The target is a carboxymuconolactone decarboxylase-like domain-containing protein from Bacillota.

Target sequence: MVDNCFGDYYTRQGLNYQERELMTFCYLAAQGGVEPQLEGHAEANIQNGNDYLFLIKVISQNLPLIGYPRSLNALRCATEAKAKVEEQ

Starting nanobody, numbered sequentially along the chain: QVQLVESGGGLVQAGGSLRLSCAASGFTVSRNVMYWYRQAPGKEREWVAAILISGGSTRYADSVKGRFTISRDNAKNTVYLQMNSLKPEDTAVYYCNVDRIGSSLTVEEYWGQGTQVTVSA

Here is the predicted structure of the unmutated complex.
């Protein structure tokens, strides 16, 4: 019961880059009206381990929270980001 | 029903040109990112080009930049790949592809049947 207390503390000290990029993507998707930033952070996610199909799942789970128009916008931005990452 | 039908492939000598077409039905090409991929025998399928939703901006694999041009005709719901200065290494089956965003916000991947391009030395 107490055996992971210090381990949990160290693993929870902060978000790594991948986790920060995912949170930023979700925040920008909810905010709306910031498509260049949303697309850029989708690119960063795809390049750093949160691939396109994972982002699609994330957006789907957020649909009840942010609604249809913002979810559609996020799907479009993620899909354009995928195309840009494919170029690199 | 979503359908992608490629055409325009064939045999051409090195240095020649071909124009591929991808006729789409069941969705609007201008509302989706459209892709061309190719697969040479014994190799993995590789991305070639994309045309984006916003402004129709285009992206290319390094191996085809300056030689290939992707475009679309929204009235005909068709995507094109103009291939110039063809090389034997461009020999492959070329596929049209879309990640279609449906009205239920699902993303569904569709592929055409492919069209063969053969570039002889």
């Amino acid at each position: 019961m107490v055996d992971n207390c210090f381990g949990d503390y160290y693993t929870r000290q902060g978000l790594n880059y991948q986790e920060r990029e995912l949170m930023t993507f979700c925040y920008l998707a909810a905010q709306g009206g910031v498509e260049p930033q949303l697309e850029g952070h989708a690119e960063a996610n795809i390049q750093n381990g949160n691939d396109y199909l994972f982002l699609i799942k994330v957006i789907s789970q957020n649909l009840p929270l942010i609604g249809y128009p913002r979810s559609l916008n996020a799907l479009r931005c993620a899909t354009e980001a995928k195309a840009k990452v494919e170029e690199q | 029903q979503v359908q992608l039908v490629e055409s325009g492939g064939g045999l051409v000598q090195a240095g020649g040109s071909l124009r591929l077409s991808c006729a789409a039905s069941g969705f609007t090409v201008s509302r989706n990112v459209m892709y061309w991929y190719r697969q040479a025998p014994g190799k993995e399928r590789e991305w070639v080009a994309a045309i984006l939703i916003s402004g129709g901006s285009t992206r290319y694999a390094d191996s085809v930049k300056g030689r290939f041009t992707i475009s679309r005709d929204n009235a005909k719901n068709t995507v094109y790949l103009q291939m110039n200065s063809l090389k034997p290494e461009d020999t492959a089956v070329y596929y049209c592809n879309v990640d279609r965003i449906g009205s239920s916000l699902t993303v569904e991947e569709y592929w055409g049947q492919g069209t063969q391009v053969t570039v002889s030395a």

Every structure and outcome here comes from comparing computed models of the complex, and none is measured.

## Candidate 1: I101F and L105N

Under I101F and L105N, predicted affinity drops sharply. In the starting binder's CDR3 loop, Ile101 rests against the target's Leu75 and Arg76, while Leu105 covers its Leu63, Tyr68, Ser71, Leu72 and Leu75. The candidate finds no reliable binding position. A bulkier ring or a polar amide could upset this largely hydrophobic patch, but the two effects can't be separated.

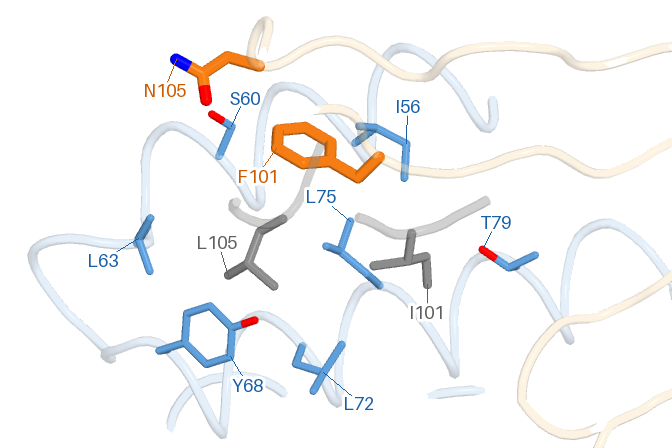
I101F and L105N laid onto the earlier pose near the target's Leu63, Tyr68, Leu72 and Leu75, with old side chains gray, new ones orange and target residues blue. Only one of the repeated predictions is pictured each time, with dashes for its possible hydrogen bonds; the description keeps to bonds found in a majority of the models.

## Candidate 2: S54T

S54T makes no real difference to predicted complex formation, so the baseline stands. Serine and threonine at this CDR2 position both form a backbone hydrogen bond with the target's Glu80, and the extra methyl group finds no new partner.

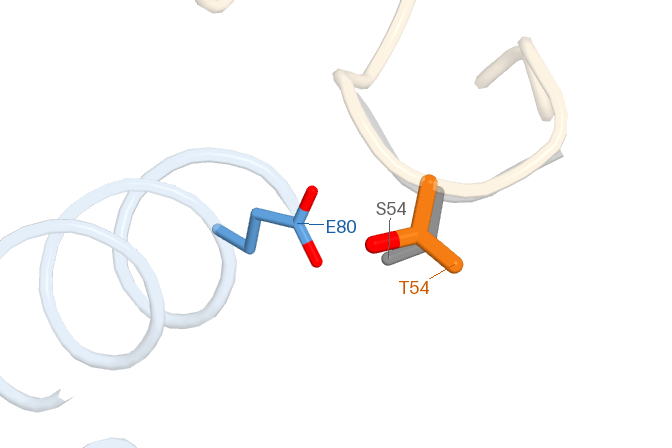
S54T beside the target's Glu80.

## Candidate 3: R31E and S54R

Carrying R31E and S54R, the nanobody is predicted to bind more strongly, and it becomes the baseline. Arg54 keeps the backbone bond to the target's Glu80 and adds a salt bridge to its Glu39, though it also nears its positive Lys84. In CDR1, Glu31 only grazes the target's Arg76, as Arg31 did, but now with the opposite charge. Better charge matching could be at work at either position.

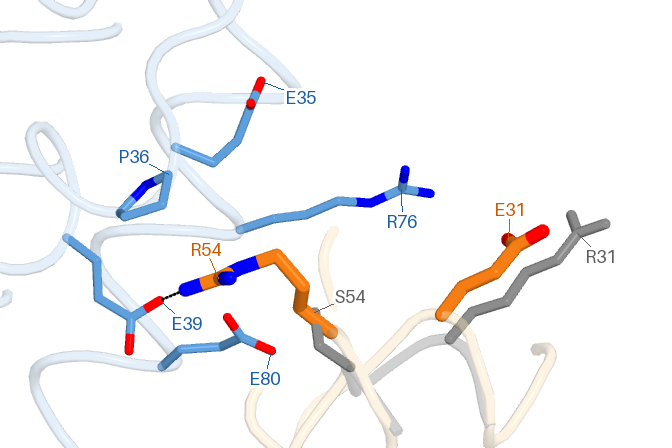
R31E and S54R with the target's Glu35, Glu39, Arg76 and Glu80.

## Candidate 4: Y35D and L52Y

The computed verdict on Y35D and L52Y is greatly reduced binding, and both are dropped. In the baseline, Tyr35 of CDR1 lies against the target's Ala83, and Leu52 of CDR2 against its Glu80 and Lys84. The candidate has no convincing pose. Replacing a ring with a short, charged group may be costly, as may crowding position 52.

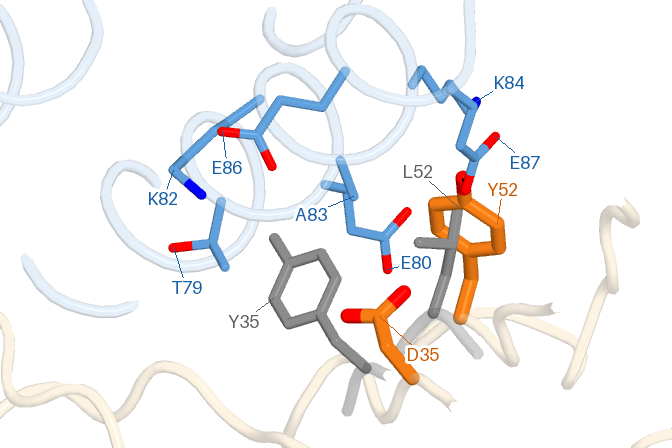
Y35D and L52Y near the target's Glu80, Ala83 and Lys84.

## Candidate 5: Y35F

Predicted binding after Y35F is stronger, making this the new baseline. Without the hydroxyl, the ring still touches the target's Ala83 and also reaches its Lys82. The gain comes even though Leu52 loses contact with the target's Lys84 and framework Tyr60 loses a backbone hydrogen bond to its Glu87. A purely nonpolar ring seems to sit better against this helix.

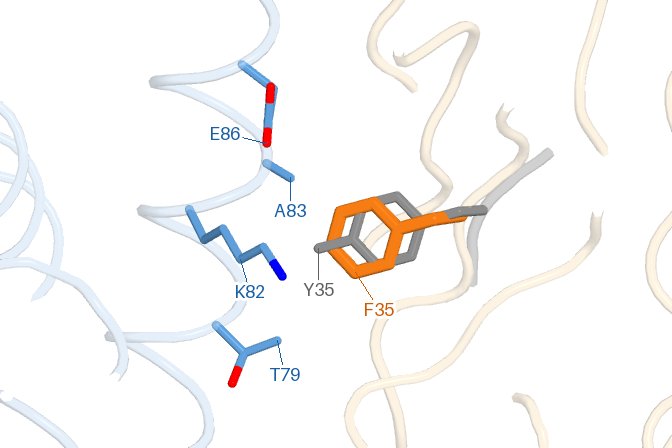
Y35F facing the target's Thr79, Lys82 and Ala83.

## Candidate 6: R54K

Under R54K, predicted affinity holds steady, and arginine stays. In the current baseline, Arg54 leans on the target's Glu35 instead of pairing with its Glu39. Lysine gives up that contact but keeps the backbone bond to the target's Glu80, suggesting that the tip of this side chain matters little.

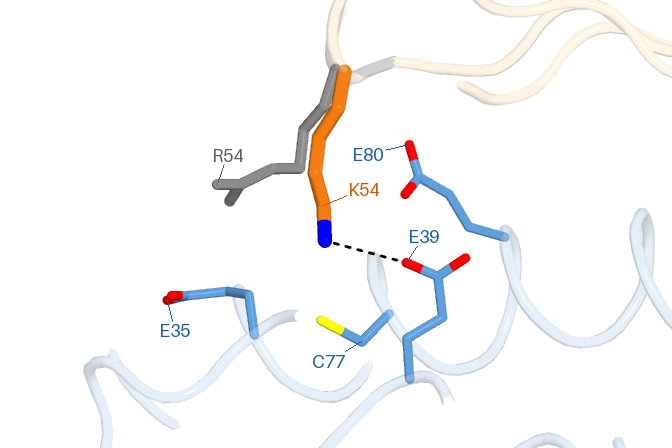
R54K near the target's Glu35, Glu39 and Glu80.

## Candidate 7: D99V

D99V brings a gain in predicted complex formation and joins the baseline. Asp99 in CDR3 touches the target's Tyr52 and forms a salt bridge with its Lys82, and valine keeps only the first contact. Burying a carboxylate may cost more than that bridge repays.

The rest of the interface adjusts too. Framework Tyr37 switches its hydrogen bond from the target's Glu86 to Lys82, Arg59 reaches the target's Ala83, and Tyr60 regains its bond to the target's Glu87. Meanwhile, Arg54 and Ile101 lose touch with the target's Glu35 and Leu75, respectively.

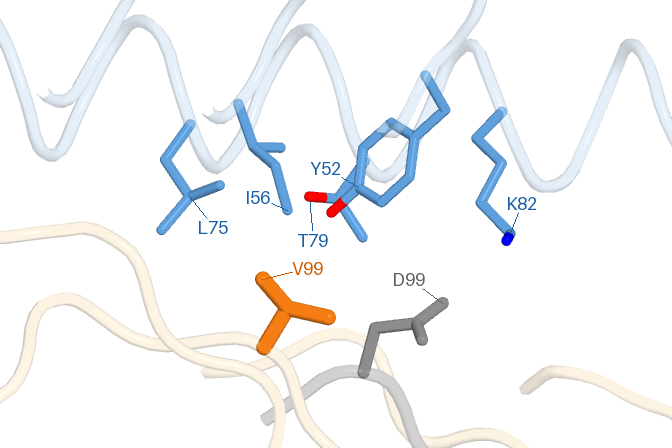
D99V among the target's Tyr52, Ile56, Leu75 and Lys82.

## Candidate 8: L52K and R59V

With L52K and R59V, the nanobody is expected to bind far more weakly than the baseline, so neither is kept. Lys52 still meets the target's Glu80 and adds its Ala83. Also in CDR2, Val59 retains contact with the target's Ala83 and Glu87, but loses the Glu87 salt bridge and no longer touches its Lys84. The binder's Tyr60 and Lys65 each lose a contact with that same glutamate. This edge appears to loosen, though either mutation could be responsible.

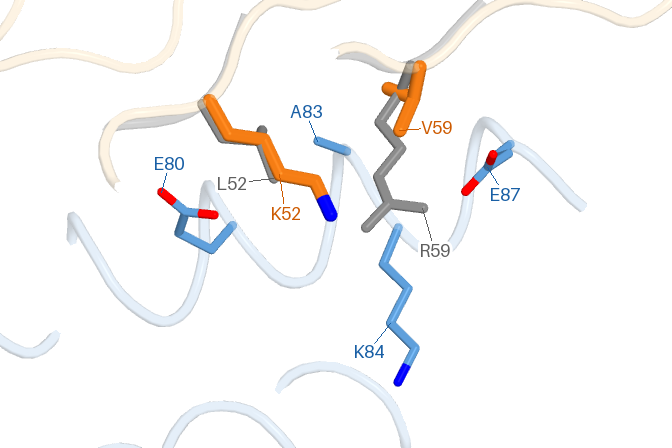
L52K and R59V along the target's Glu80, Ala83, Lys84 and Glu87.

## Candidate 9: L105Q

The verdict on L105Q is unchanged predicted binding, and the baseline keeps leucine. Leu105 now touches only the target's Leu63 and Tyr68, and glutamine holds on to Leu63 alone. Elsewhere, Arg54 gains salt bridges to the target's Glu39 and Glu80. Position 105 evidently tolerates a polar side chain in this setting.

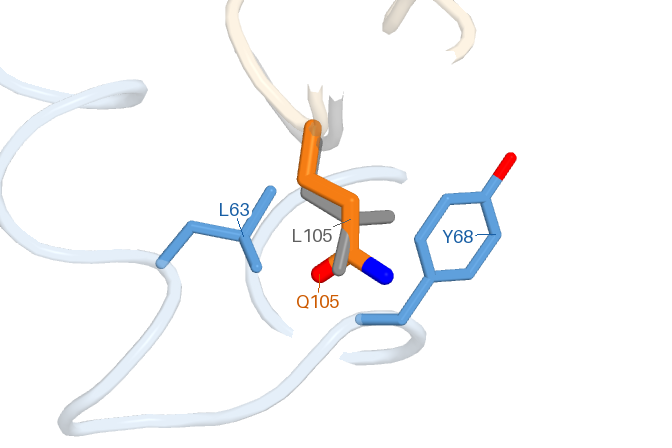
L105Q beside the target's Leu63 and Tyr68.

## Candidate 10: I53T and I101L

Modelled binding after I53T and I101L is much weaker, and the pair is discarded. Ile101 now sits among the target's Leu63, Tyr68, Ser71 and Leu72, and leucine touches the same residues. In CDR2, Thr53 still hydrogen bonds to the target's Glu80 but loses isoleucine's contact with its Arg76. Arg59 also slips off the target's Lys84. Position 53 shows the clearer change, but an altered fit at 101 can't be excluded.

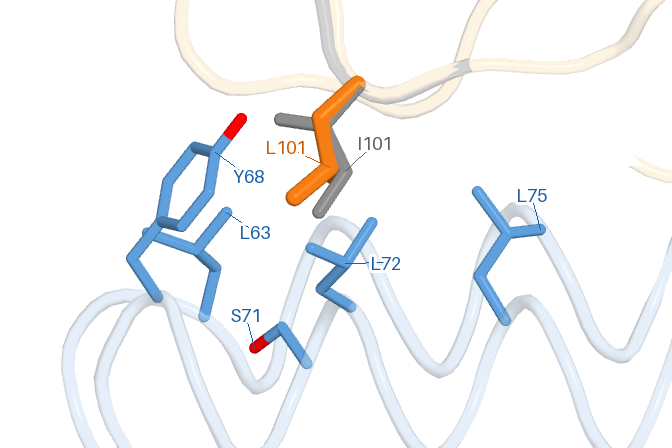
I101L among the target's Leu63, Tyr68, Ser71 and Leu72.

## Candidate 11: V107L

Under V107L, expected affinity falls steeply, so valine stays. Val107 in CDR3 nestles among the target's Ile56, Ile59 and Leu75 and makes a backbone hydrogen bond with its Ser60. With leucine, no dependable pose emerges. Both residues are hydrophobic, so shape is the likely issue: the longer side chain may not fit the pocket.

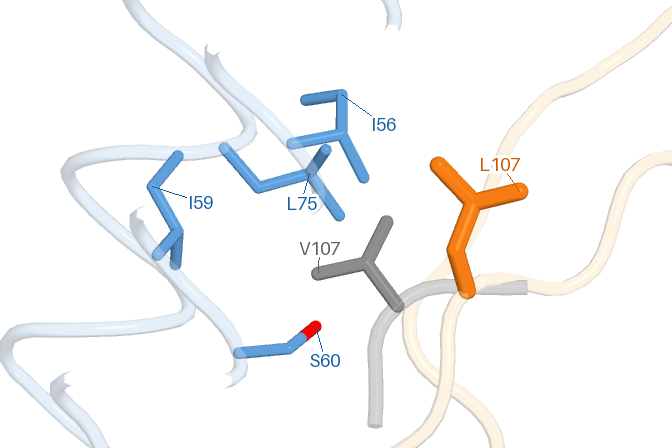
V107L with the target's Ile56, Ile59, Ser60 and Leu75.

## Candidate 12: T106I and E109I

T106I and E109I together improve predicted complex formation, and both enter the baseline. In CDR3, Ile106 touches the target's Ser60 just as threonine did. Glu109 only brushes the target's Leu53 and Ile56, whereas Ile109 settles against Ile56. Replacing a charge beside these nonpolar residues plausibly helps, although neither mutation is tested alone.

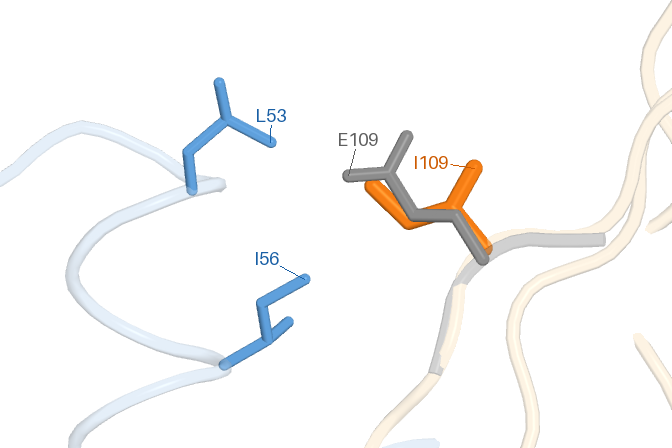
E109I near the target's Leu53 and Ile56.

## Candidate 13: F35Y

Carrying F35Y, the nanobody is probably a weaker binder than the baseline, which keeps phenylalanine. Phe35 lies across the target's Thr79, Lys82 and Ala83. Tyrosine adds a hydrogen bond to the backbone of Thr79 but loses the Lys82 contact. As in candidate 5, the plain ring comes out ahead, suggesting that the bond doesn't repay the cost of accommodating a hydroxyl.

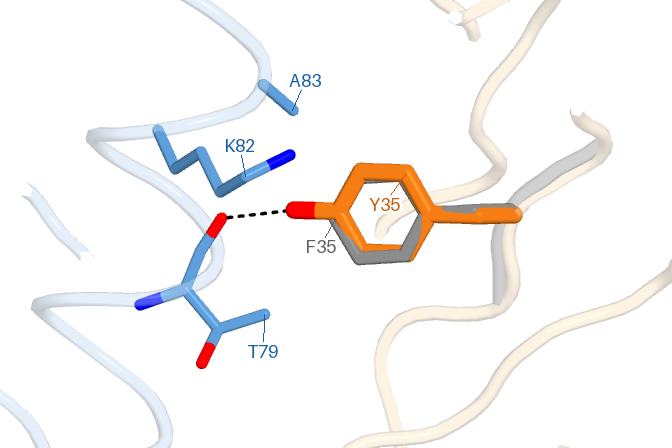
F35Y against the target's Thr79, Lys82 and Ala83.

## Candidate 14: R59T

The computed verdict on R59T is unchanged binding, and it is not adopted. Threonine loses the salt bridge to the target's Glu87 but still touches that residue. It also avoids the like charge of the target's Lys84 and hydrogen bonds to the backbone of its Ala83. These changes may cancel, and they suggest that losing the bridge does not by itself explain candidate 8.

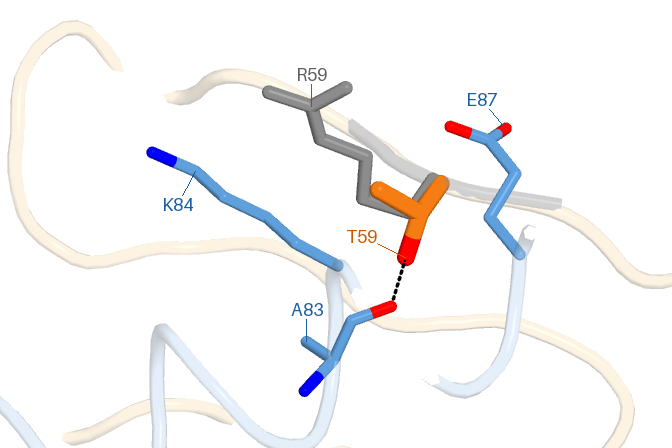
R59T beside the target's Ala83, Lys84 and Glu87.

## Candidate 15: L105K

Predicted binding after L105K is about the same, leaving the baseline as it is. Like glutamine, lysine keeps the contact with the target's Leu63 and drops the one with its Tyr68. Tolerance of a full charge suggests that this position is now partly exposed to water.

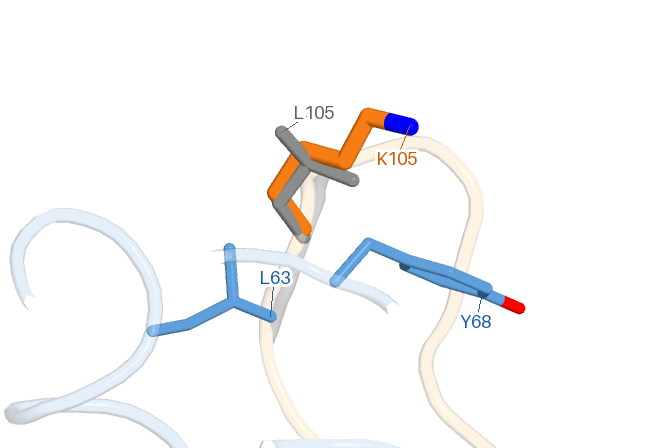
L105K next to the target's Leu63 and Tyr68.

## Candidate 16: R54T

Under R54T, modelled affinity stays level, and the baseline keeps arginine. Arg54 currently forms salt bridges with the target's Glu39 and Glu80, while threonine retains only the backbone bond to Glu80, a feature of every residue tried here. The bridges therefore look dispensable, which cautions against crediting candidate 3 to S54R alone.

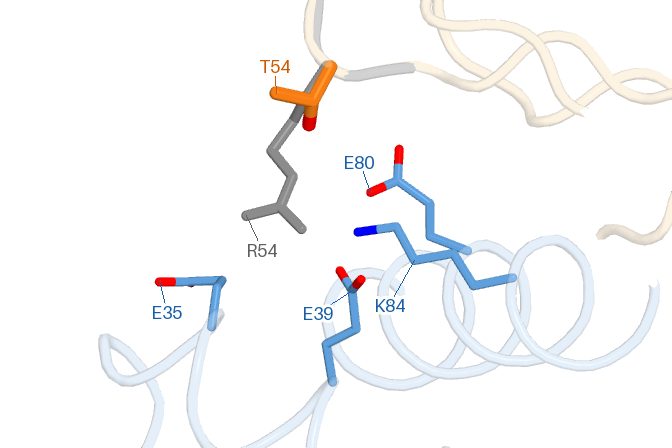
R54T near the target's Glu35, Glu39, Glu80 and Lys84.

## Candidate 17: V33I and L52H

V33I and L52H cause a large loss in predicted complex formation, and neither is carried forward. Val33 in CDR1 rests on the target's Thr79 and Glu80, with Leu52 against the same glutamate. The candidate fails to settle into a credible pose. Extra bulk at 33 or a polar ring at 52 could disturb this shared contact.

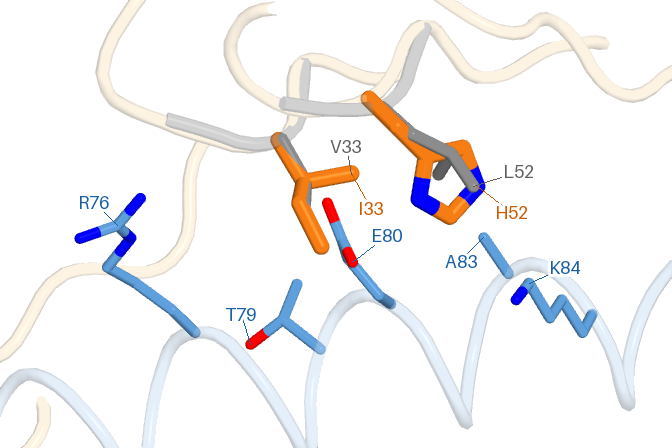
V33I and L52H laid onto the earlier pose near the target's Thr79, Glu80 and Ala83.

## Candidate 18: F35L

With F35L, the nanobody is expected to bind more weakly, so Phe35 remains. Where the ring spans the target's Thr79, Lys82 and Ala83, leucine makes no lasting contact. Arg54 also loses its backbone bond to the target's Glu80. Being nonpolar is apparently not enough here without the reach and flat face of a ring.

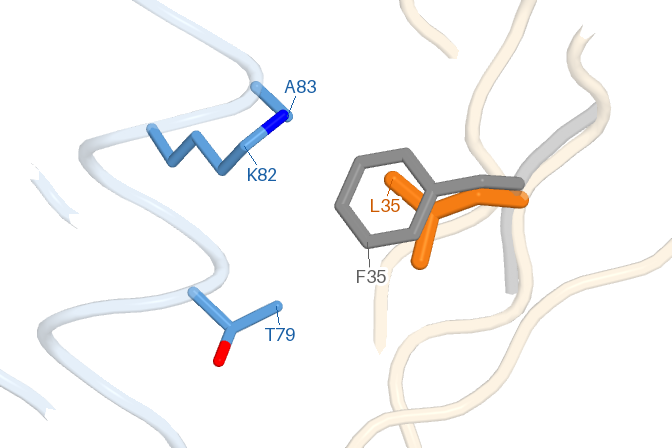
F35L opposite the target's Thr79, Lys82 and Ala83.

## What the predictions favor

The best design is candidate 12, which carries R31E, Y35F, S54R, D99V, T106I and E109I. It is predicted to bind far better than the starting nanobody, with a confidently modelled interface.

Final sequence: QVQLVESGGGLVQAGGSLRLSCAASGFTVSENVMFWYRQAPGKEREWVAAILIRGGSTRYADSVKGRFTISRDNAKNTVYLQMNSLKPEDTAVYYCNVVRIGSSLIVEIYWGQGTQVTVSA

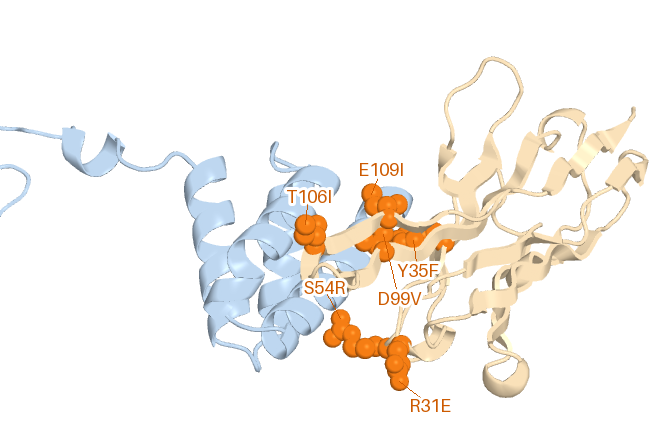
The final complex, with the target pale blue, the binder pale orange and side chains that differ from the start as orange spheres.

The predictions favor a binder that covers two helical surfaces of the target. On the stretch from Tyr52 to Leu75, they favor well-fitted nonpolar side chains in the binder's CDR3: valine over aspartate at 99, valine over leucine at 107, and isoleucines at 106 and 109 as a pair. The binder's Ile101 also sits on this surface.

Along the target's Arg76 to Glu87, the clearest preference is for phenylalanine at binder position 35, ahead of tyrosine or leucine. The binder's Val33, Leu52 and Ile53 gather around the target's Glu80, while its Trp47, Arg59, Tyr60 and Lys65 meet the target's Glu87. Glu31 and Arg54 help as a pair, though neither earns separate credit.

Binder positions 54 and 105 accept several side chains, and 59 accepts threonine, so salt bridges and hydrogen bonds alone are poor guides. The predictions argue against lengthening Val107 or losing the plain ring at 35. They also favor leaving Val33, Leu52, Ile53 and Ile101 alone, since every candidate that alters one fares far worse, though always with a second mutation that may share the blame.